Researcher: The target is a DNA-binding helix-turn-helix protein from Lactobacillus, or possibly one domain of it: MTVGELLKEYRVKQNKNQKEFSAGIVSQSYYSKVEKNIHRITADDLLLLLTHNAISVKTFFEKLEIDPHQEQVNKVNAIFEEITKANYADNSLAQIKKLRQKLLN

The starting design is an 80-residue minibinder: GKTVIPLEPKTYGDAIVSSVVVIDKDLKKSTLYLILAIGDSYPLLFELTANDISDDVVDELKLFGEDAMDKVLEVIKANQ

A model of the two together, with the target as the first chain:
């Protein structure tokens, strides 16, 4: 399932038209192209749309289609392996600094 | 209310890695999201949540995001 398809699924489930769902964050015409997978959406616009419409960012990304190059994804995920082990639900400034040092090693 | 602070995205080929800091003033939490897009797919989301919204925390999340994006692209370039 693509980003555009999943956005449409949430919008329809919430009984919203494209104008209501895009809510001035992006133009309705641009949003229509995003739903059709004609136009890519930026990360900041996507997060604004999800948060404005009370959609969990984590749940949204869990439902997205996995890249067919899963091996490449696994190698990228390995970057965060040690960080994920030390990553709490809520981190202090000191913990974030420690996690950043792990990343730089 | 929520404030969204995007960092400058970084690209290599059809890969775009982006980081965004979201400040939730109601919950007093700041979250870094790192998102990797490859073509039309979004294969990776990483999140790191802090327990306050101070400038020091937000700045450290931004620094983490910058370094993390560089590291992701290093791995993508190495595996081309």

How does it sit?

Modeller: Its strands lie across target Leu47, Val57, Phe61 and Phe80, while its helix runs along target Val76, Ile79, Ile96 and Leu103. Binder Glu60 and Asp67 form salt bridges with target Arg100. All structures and outcomes here are computed by structure prediction, not measured.

Researcher: Binder Leu48, on a strand, rests against target Asn91 and Leu99. Should I expect Leu48Arg to leave binding intact, or change it?

Modeller: Change it for the worse, by prediction. The mutant has no reliable placement on the target. A charged side chain probably suits the greasy surface of target Leu99 poorly.

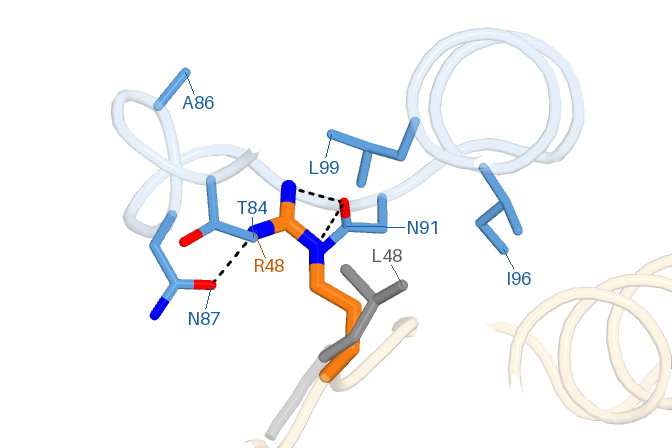
Leu48Arg near target Asn91, Ile96 and Leu99, with the old side chain gray, the new one orange and target residues blue. Here and below, any dashes link polar atoms that lie close in one sampled model; the description keeps to bonds found in a majority of the models.

Researcher: Binder Leu34, also on a strand, lies against target Phe80. Is Leu34Lys predicted to bind more strongly or more weakly?

Modeller: More weakly, with no clear docking position. Covering that aromatic ring with lysine would probably mean burying a charge.

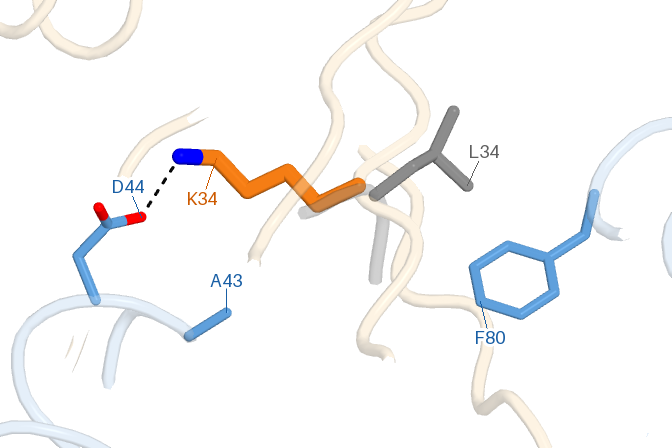
Leu34Lys with target Ala43, Asp44 and Phe80.

Researcher: Lys71, in the binder's helix, touches target Ile79 and Leu103. Is complex formation favoured or disfavoured by Lys71Arg?

Modeller: Neither, as modelled. Arginine stays against target Leu103 and hydrogen-bonds to its backbone, but leaves Ile79. These long, positive side chains seem interchangeable here, and the starting design stays.

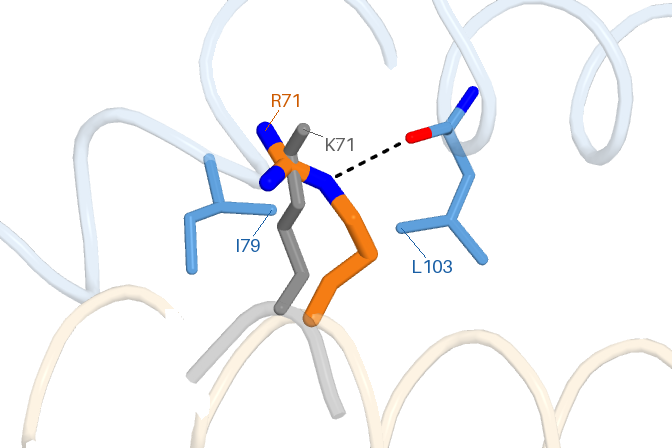
Lys71Arg with target Ile79 and Leu103.

Researcher: On the binder's strands, Tyr33 contacts target Leu47 and Val57, and Phe46 contacts target Phe80 and Ile83. Would Tyr33Trp/Phe46Pro change binding?

Modeller: Yes, the prediction is far worse, and the complex cannot be placed with confidence. Proline removes an aromatic ring and a backbone hydrogen-bond donor, while tryptophan may crowd its site. Either could be responsible.

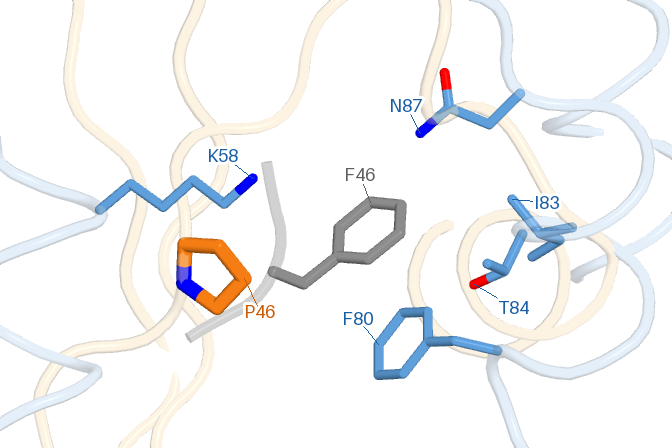
Phe46Pro, with the mutant laid onto the earlier design's pose, near target Phe80, Ile83 and Thr84.

Researcher: Binder Ile16 has no steady target contact, and binder Lys29 forms a salt bridge with target Asp90. Stronger or weaker for Ile16Leu/Lys29His?

Modeller: Neither; predicted binding is about equal, so the pair is not kept. Leucine reaches target Arg40, while histidine only grazes Asp90. The salt bridge may be dispensable, or the new contact may offset its loss.

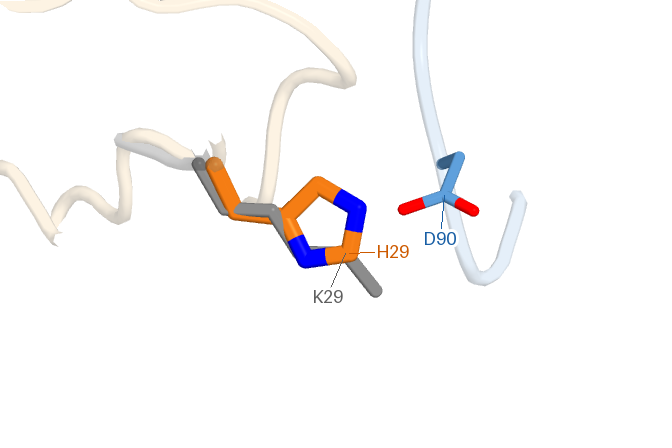
Lys29His with target Asp90.

Researcher: Binder Pro6 sits against target Asp44, and Lys71 against target Ile79 and Leu103. Does Pro6His/Lys71Ala favour or disfavour the complex?

Modeller: Formation is predicted to be about unaffected, and the starting design stays. Histidine hydrogen-bonds to target Asp44, and alanine keeps only Ile79. Unless the replacements cancel out, binder position 71 does not need a long side chain.

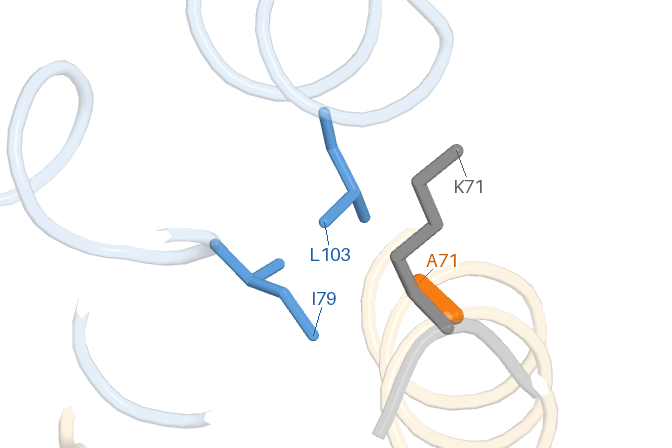
Lys71Ala with target Ile79 and Leu103.

Researcher: Binder Ala50, on a strand, just brushes target Asp90, Asn91 and Ile96. Does Ala50Asp leave binding intact?

Modeller: No, it is predicted to worsen, and the pose becomes uncertain. Aspartate may be repelled by target Asp90, or lose access to water beside Ile96.

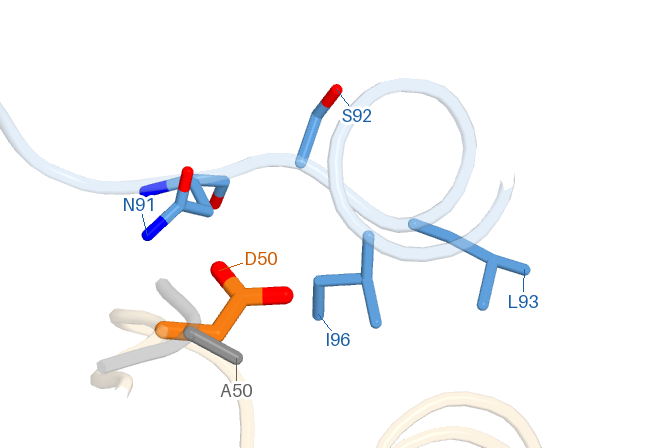
Ala50Asp with target Asn91, Ser92, Leu93 and Ile96.

Researcher: In the binder's helix, Leu61 meets target Ile96 and Ala68 meets target Phe80. Which word fits Leu61Lys/Ala68Phe, stronger or weaker?

Modeller: Much weaker, in the prediction, with no dependable arrangement of the chains. Lysine brings charge to a hydrophobic contact, and phenylalanine may not fit where alanine did. Their effects cannot be separated.

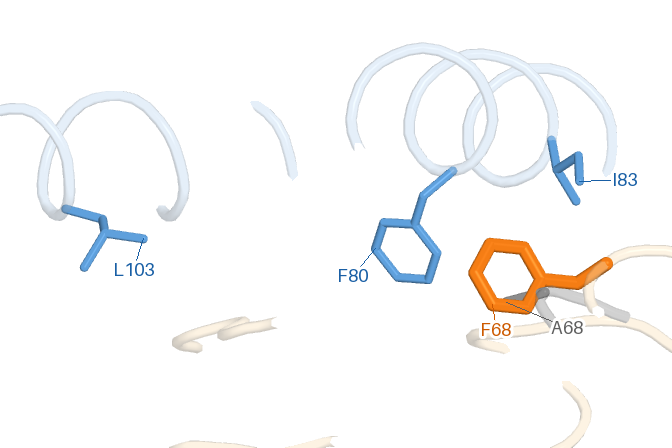
Ala68Phe with target Phe80, Ile83 and Leu103.

Researcher: Binder Pro43, on a strand, touches target Asp67 and Val73. Is the complex favoured or disfavoured by Pro43Leu?

Modeller: Favoured, as computed, making this the best design so far. Leucine only skims target Phe61, Val73 and Asn77, but its neighbours shift: binder Leu44 gains Phe61, and binder Leu45 moves from Val57 and Phe61 to Val76 and Phe80. Removing proline's backbone constraint may let the strand settle better.

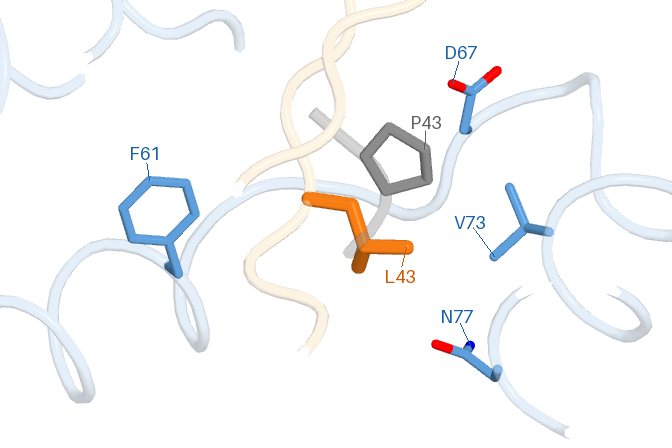
Pro43Leu with target Phe61, Asp67, Val73 and Asn77.

Researcher: With Leu43 in place, binder Val20 covers target Ala43, Asp44 and Leu47, and Leu61 still meets target Ile96. Should Val20Arg/Leu61Trp change binding?

Modeller: Yes, for the worse, the prediction says. Tryptophan keeps target Ile96, but arginine finds no steady partner, even with Asp44 nearby. Binder Pro6 also loses Asp44. Lost packing on this side is a plausible cause, though tryptophan's bulk could contribute.

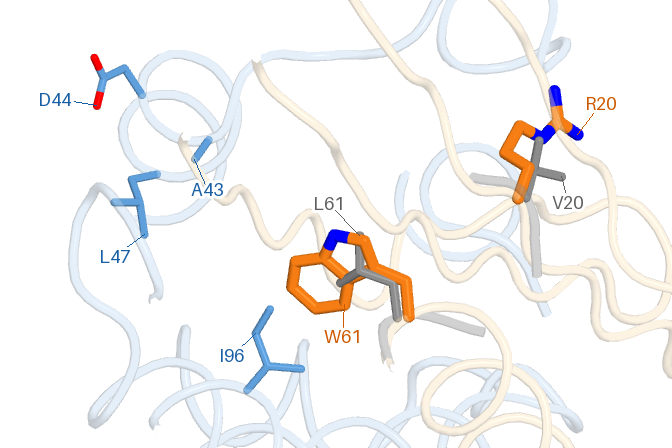
Val20Arg and Leu61Trp with target Ala43, Asp44, Leu47 and Ile96.

Researcher: Asp40, in a binder loop, grazes target Arg40, and binder Leu45 rests on target Val76 and Phe80. Stronger or weaker for Asp40Glu/Leu45Gln?

Modeller: Predicted weaker. Neither new residue holds a target contact. A polar amide is a poor match for that hydrophobic patch, so I suspect glutamine, but the pair does not isolate it.

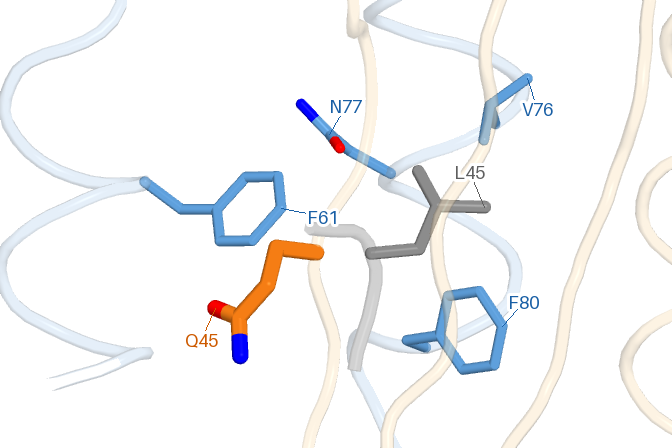
Leu45Gln with target Phe61, Val76, Asn77 and Phe80.

Researcher: On the binder's strands, Ala15 makes no steady target contact and Ile38 barely reaches target Gln72. Does Ala15Lys/Ile38Tyr favour or disfavour the complex?

Modeller: It is strongly favoured in the prediction, and becomes the best design so far. Lysine lies against target Gln72, while tyrosine contacts target Val73 and hydrogen-bonds to the backbone of target Asp67. Binder Asp40 gains a salt bridge with target Arg40. Longer side chains with polar tips seem to bridge a gap, though this mutant cannot divide the credit.

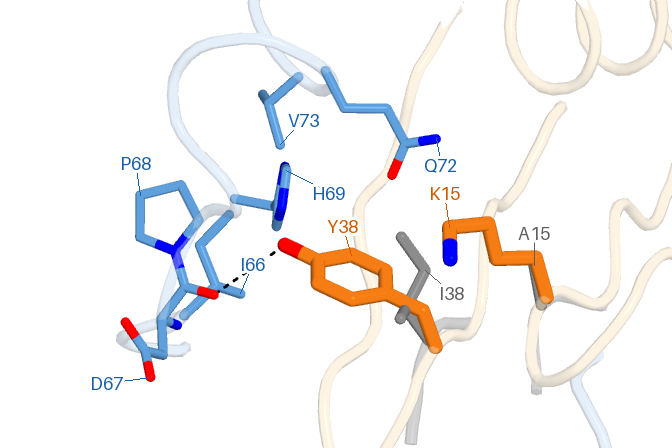
Ile38Tyr and Ala15Lys with target Asp67, Gln72 and Val73.

Researcher: Binder Lys15 now leans on target Gln72. Would Lys15Val leave binding intact?

Modeller: No, predicted binding is far worse. Valine has no lasting target contact, probably being too short and unable to hydrogen-bond through its side chain. So lysine matters here, at least alongside binder Tyr38.

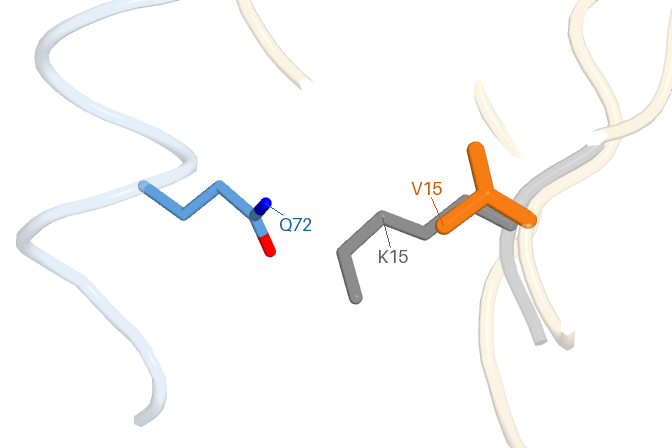
Lys15Val with target Gln72.

Researcher: Val75, in the binder's helix, touches target Lys75, Val76 and Ile79. Is Val75Pro stronger or weaker?

Modeller: Weaker, as modelled. Proline retains only target Ile79, and binder Asn79 stops packing against target Lys75. Proline interrupts helical hydrogen bonding and probably distorts this end of the helix.

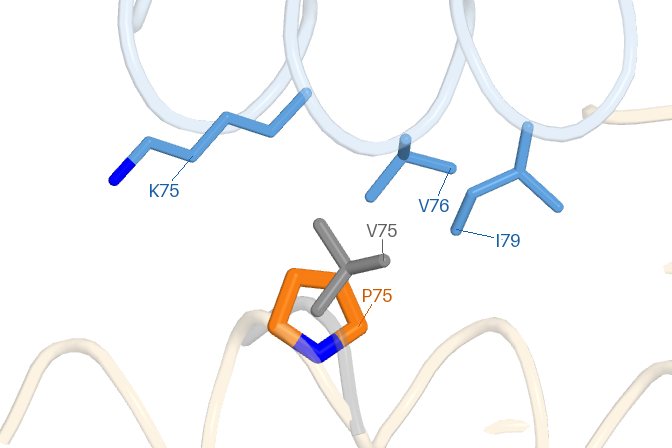
Val75Pro with target Lys75, Val76 and Ile79.

Researcher: Binder Leu34 contacts target Phe80, and binder Ile35 contacts target Ala43, Leu47 and Phe61. Is complex formation favoured by Leu34Ala/Ile35Leu?

Modeller: It is predicted to be heavily disfavoured. Alanine falls short of target Phe80, the new leucine keeps only Phe61, and binder Phe46 loses target Ile83 and Thr84. Together with Leu34Lys, this suggests position 34 needs hydrophobic bulk, though the altered branching at 35 may also cost.

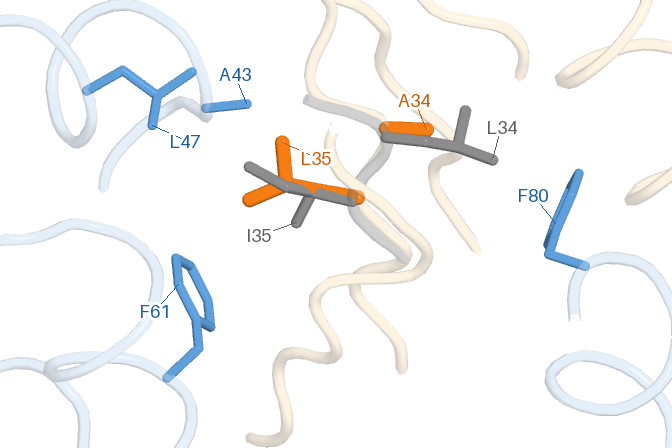
Ile35Leu and Leu34Ala with target Ala43, Leu47, Phe61 and Phe80.

Researcher: Binder Leu43 lightly touches target Phe61, Ile66, Val73 and Asn77. Should I expect Leu43Pro to change binding?

Modeller: Yes, expect it to be far worse. Proline contacts target Val73, but binder Tyr42 loses target Ile41 and binder Pro6 loses target Asp44. Leucine beats proline in both backgrounds, probably through the strand's shape more than direct contact.

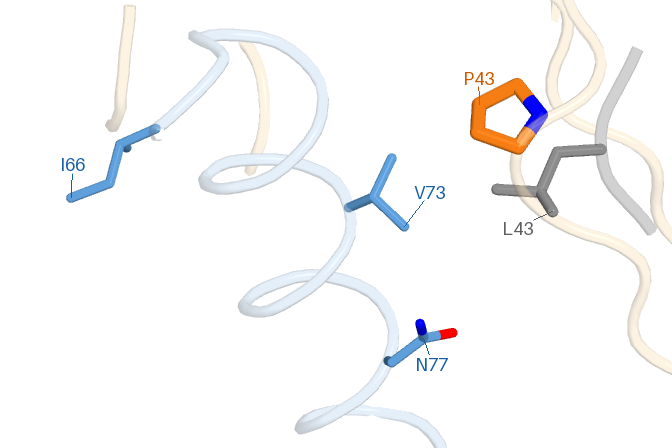
Leu43Pro with target Ile66, Val73 and Asn77.

Researcher: Binder Tyr42 touches target Val3 and Ile41, hydrogen-bonding to the latter's backbone. Binder Val75 meets target Lys75, Val76 and Ile79. Stronger or weaker for Tyr42Phe/Val75Ile?

Modeller: Weaker, by prediction. Isoleucine keeps valine's partners. Phenylalanine spreads onto target Thr42, Ala43, Leu46 and Phe61 but lacks the hydrogen bond. The hydroxyl may be worth more than extra packing, although isoleucine could share the blame.

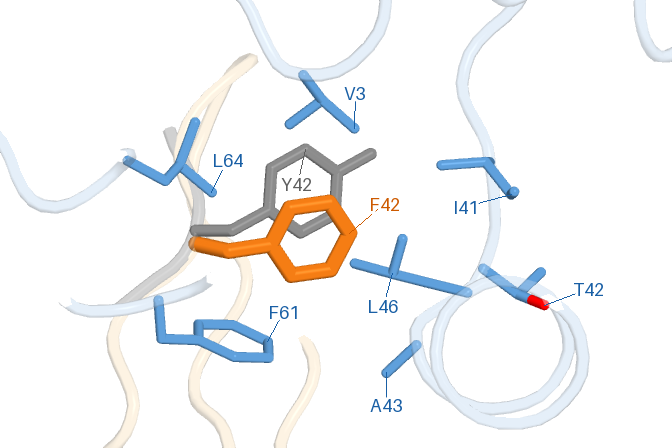
Tyr42Phe with target Val3, Ile41, Leu46 and Phe61.

Researcher: Binder Leu44 lies on target Phe61, and Lys71 on target Ile79 and Leu103. Does Leu44Phe/Lys71Trp favour or disfavour the complex?

Modeller: The computed complex is strongly disfavoured. Phenylalanine adds target Val57 and Lys58, and tryptophan adds Phe80 and Ile83, while binder Lys29 loses its salt bridge with target Asp90. The contacts do not readily explain so large a drop; either ring may crowd the interface.

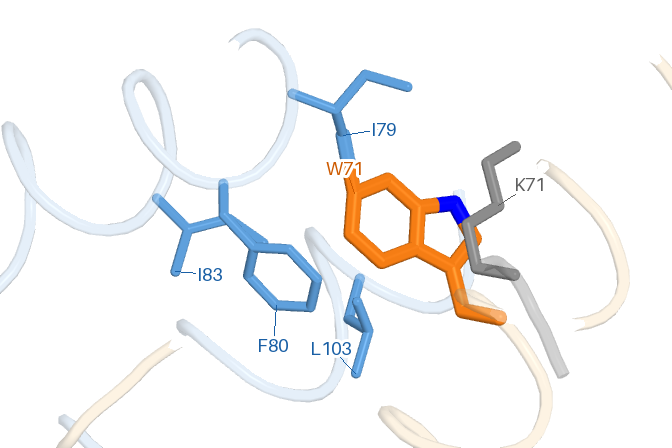
Lys71Trp with target Ile79, Phe80, Ile83 and Leu103.

Researcher: Lys2, in a loop at the binder's N-terminus, skims target Thr51 and His52. Would Lys2Pro leave binding intact, or change it?

Modeller: Change it for the better, as predicted, giving a new best design so far. Proline settles against target Thr51, and binder Leu36 gains target Val73. Its rigid ring may steady this loop, where there is no strand or helix to disrupt.

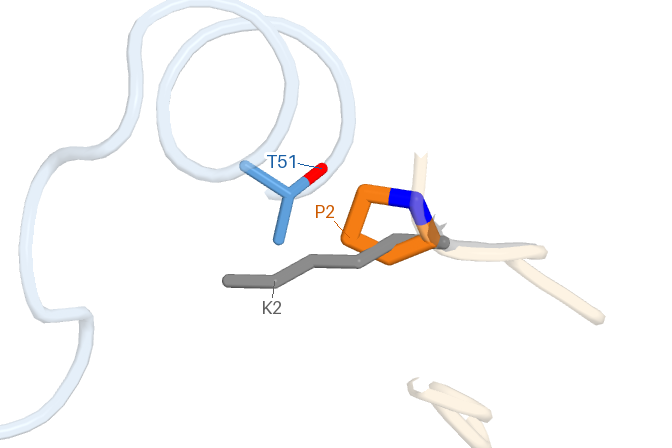
Lys2Pro with target Thr51.

Researcher: Which design is best overall?

Modeller: The one carrying Lys2Pro/Ala15Lys/Ile38Tyr/Pro43Leu. It is predicted to bind far better than the start, with a confidently modelled interface: GPTVIPLEPKTYGDKIVSSVVVIDKDLKKSTLYLILAYGDSYLLLFELTANDISDDVVDELKLFGEDAMDKVLEVIKANQ

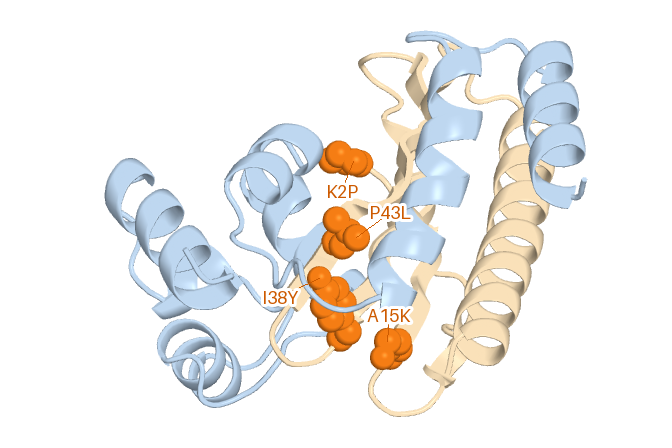
The final complex, with the target pale blue, the binder pale orange and side chains that differ from the start as orange spheres.

Researcher: What does this target want from a binder?

Modeller: The predictions favour a well-fitted hydrophobic centre. That means binder Leu34, Leu45 and Phe46 around target Phe80, binder Ile35 and Leu44 on target Phe61, and binder Leu48 on target Leu99, although several of these were changed only in pairs. At the edge they favour long side chains with polar tips: binder Lys15 at target Gln72, and probably binder Tyr38 and Tyr42 reaching the target's backbone. Binder position 43 prefers leucine to proline, while position 2 prefers proline to lysine. Position 71 accepts arginine, and apparently alanine.

They argue against charge at binder positions 34 and 48, aspartate at 50, and proline within the contacting helix or the strand at 43. Larger aromatic rings in already packed sites also look risky, since added contacts do not reliably improve predicted binding.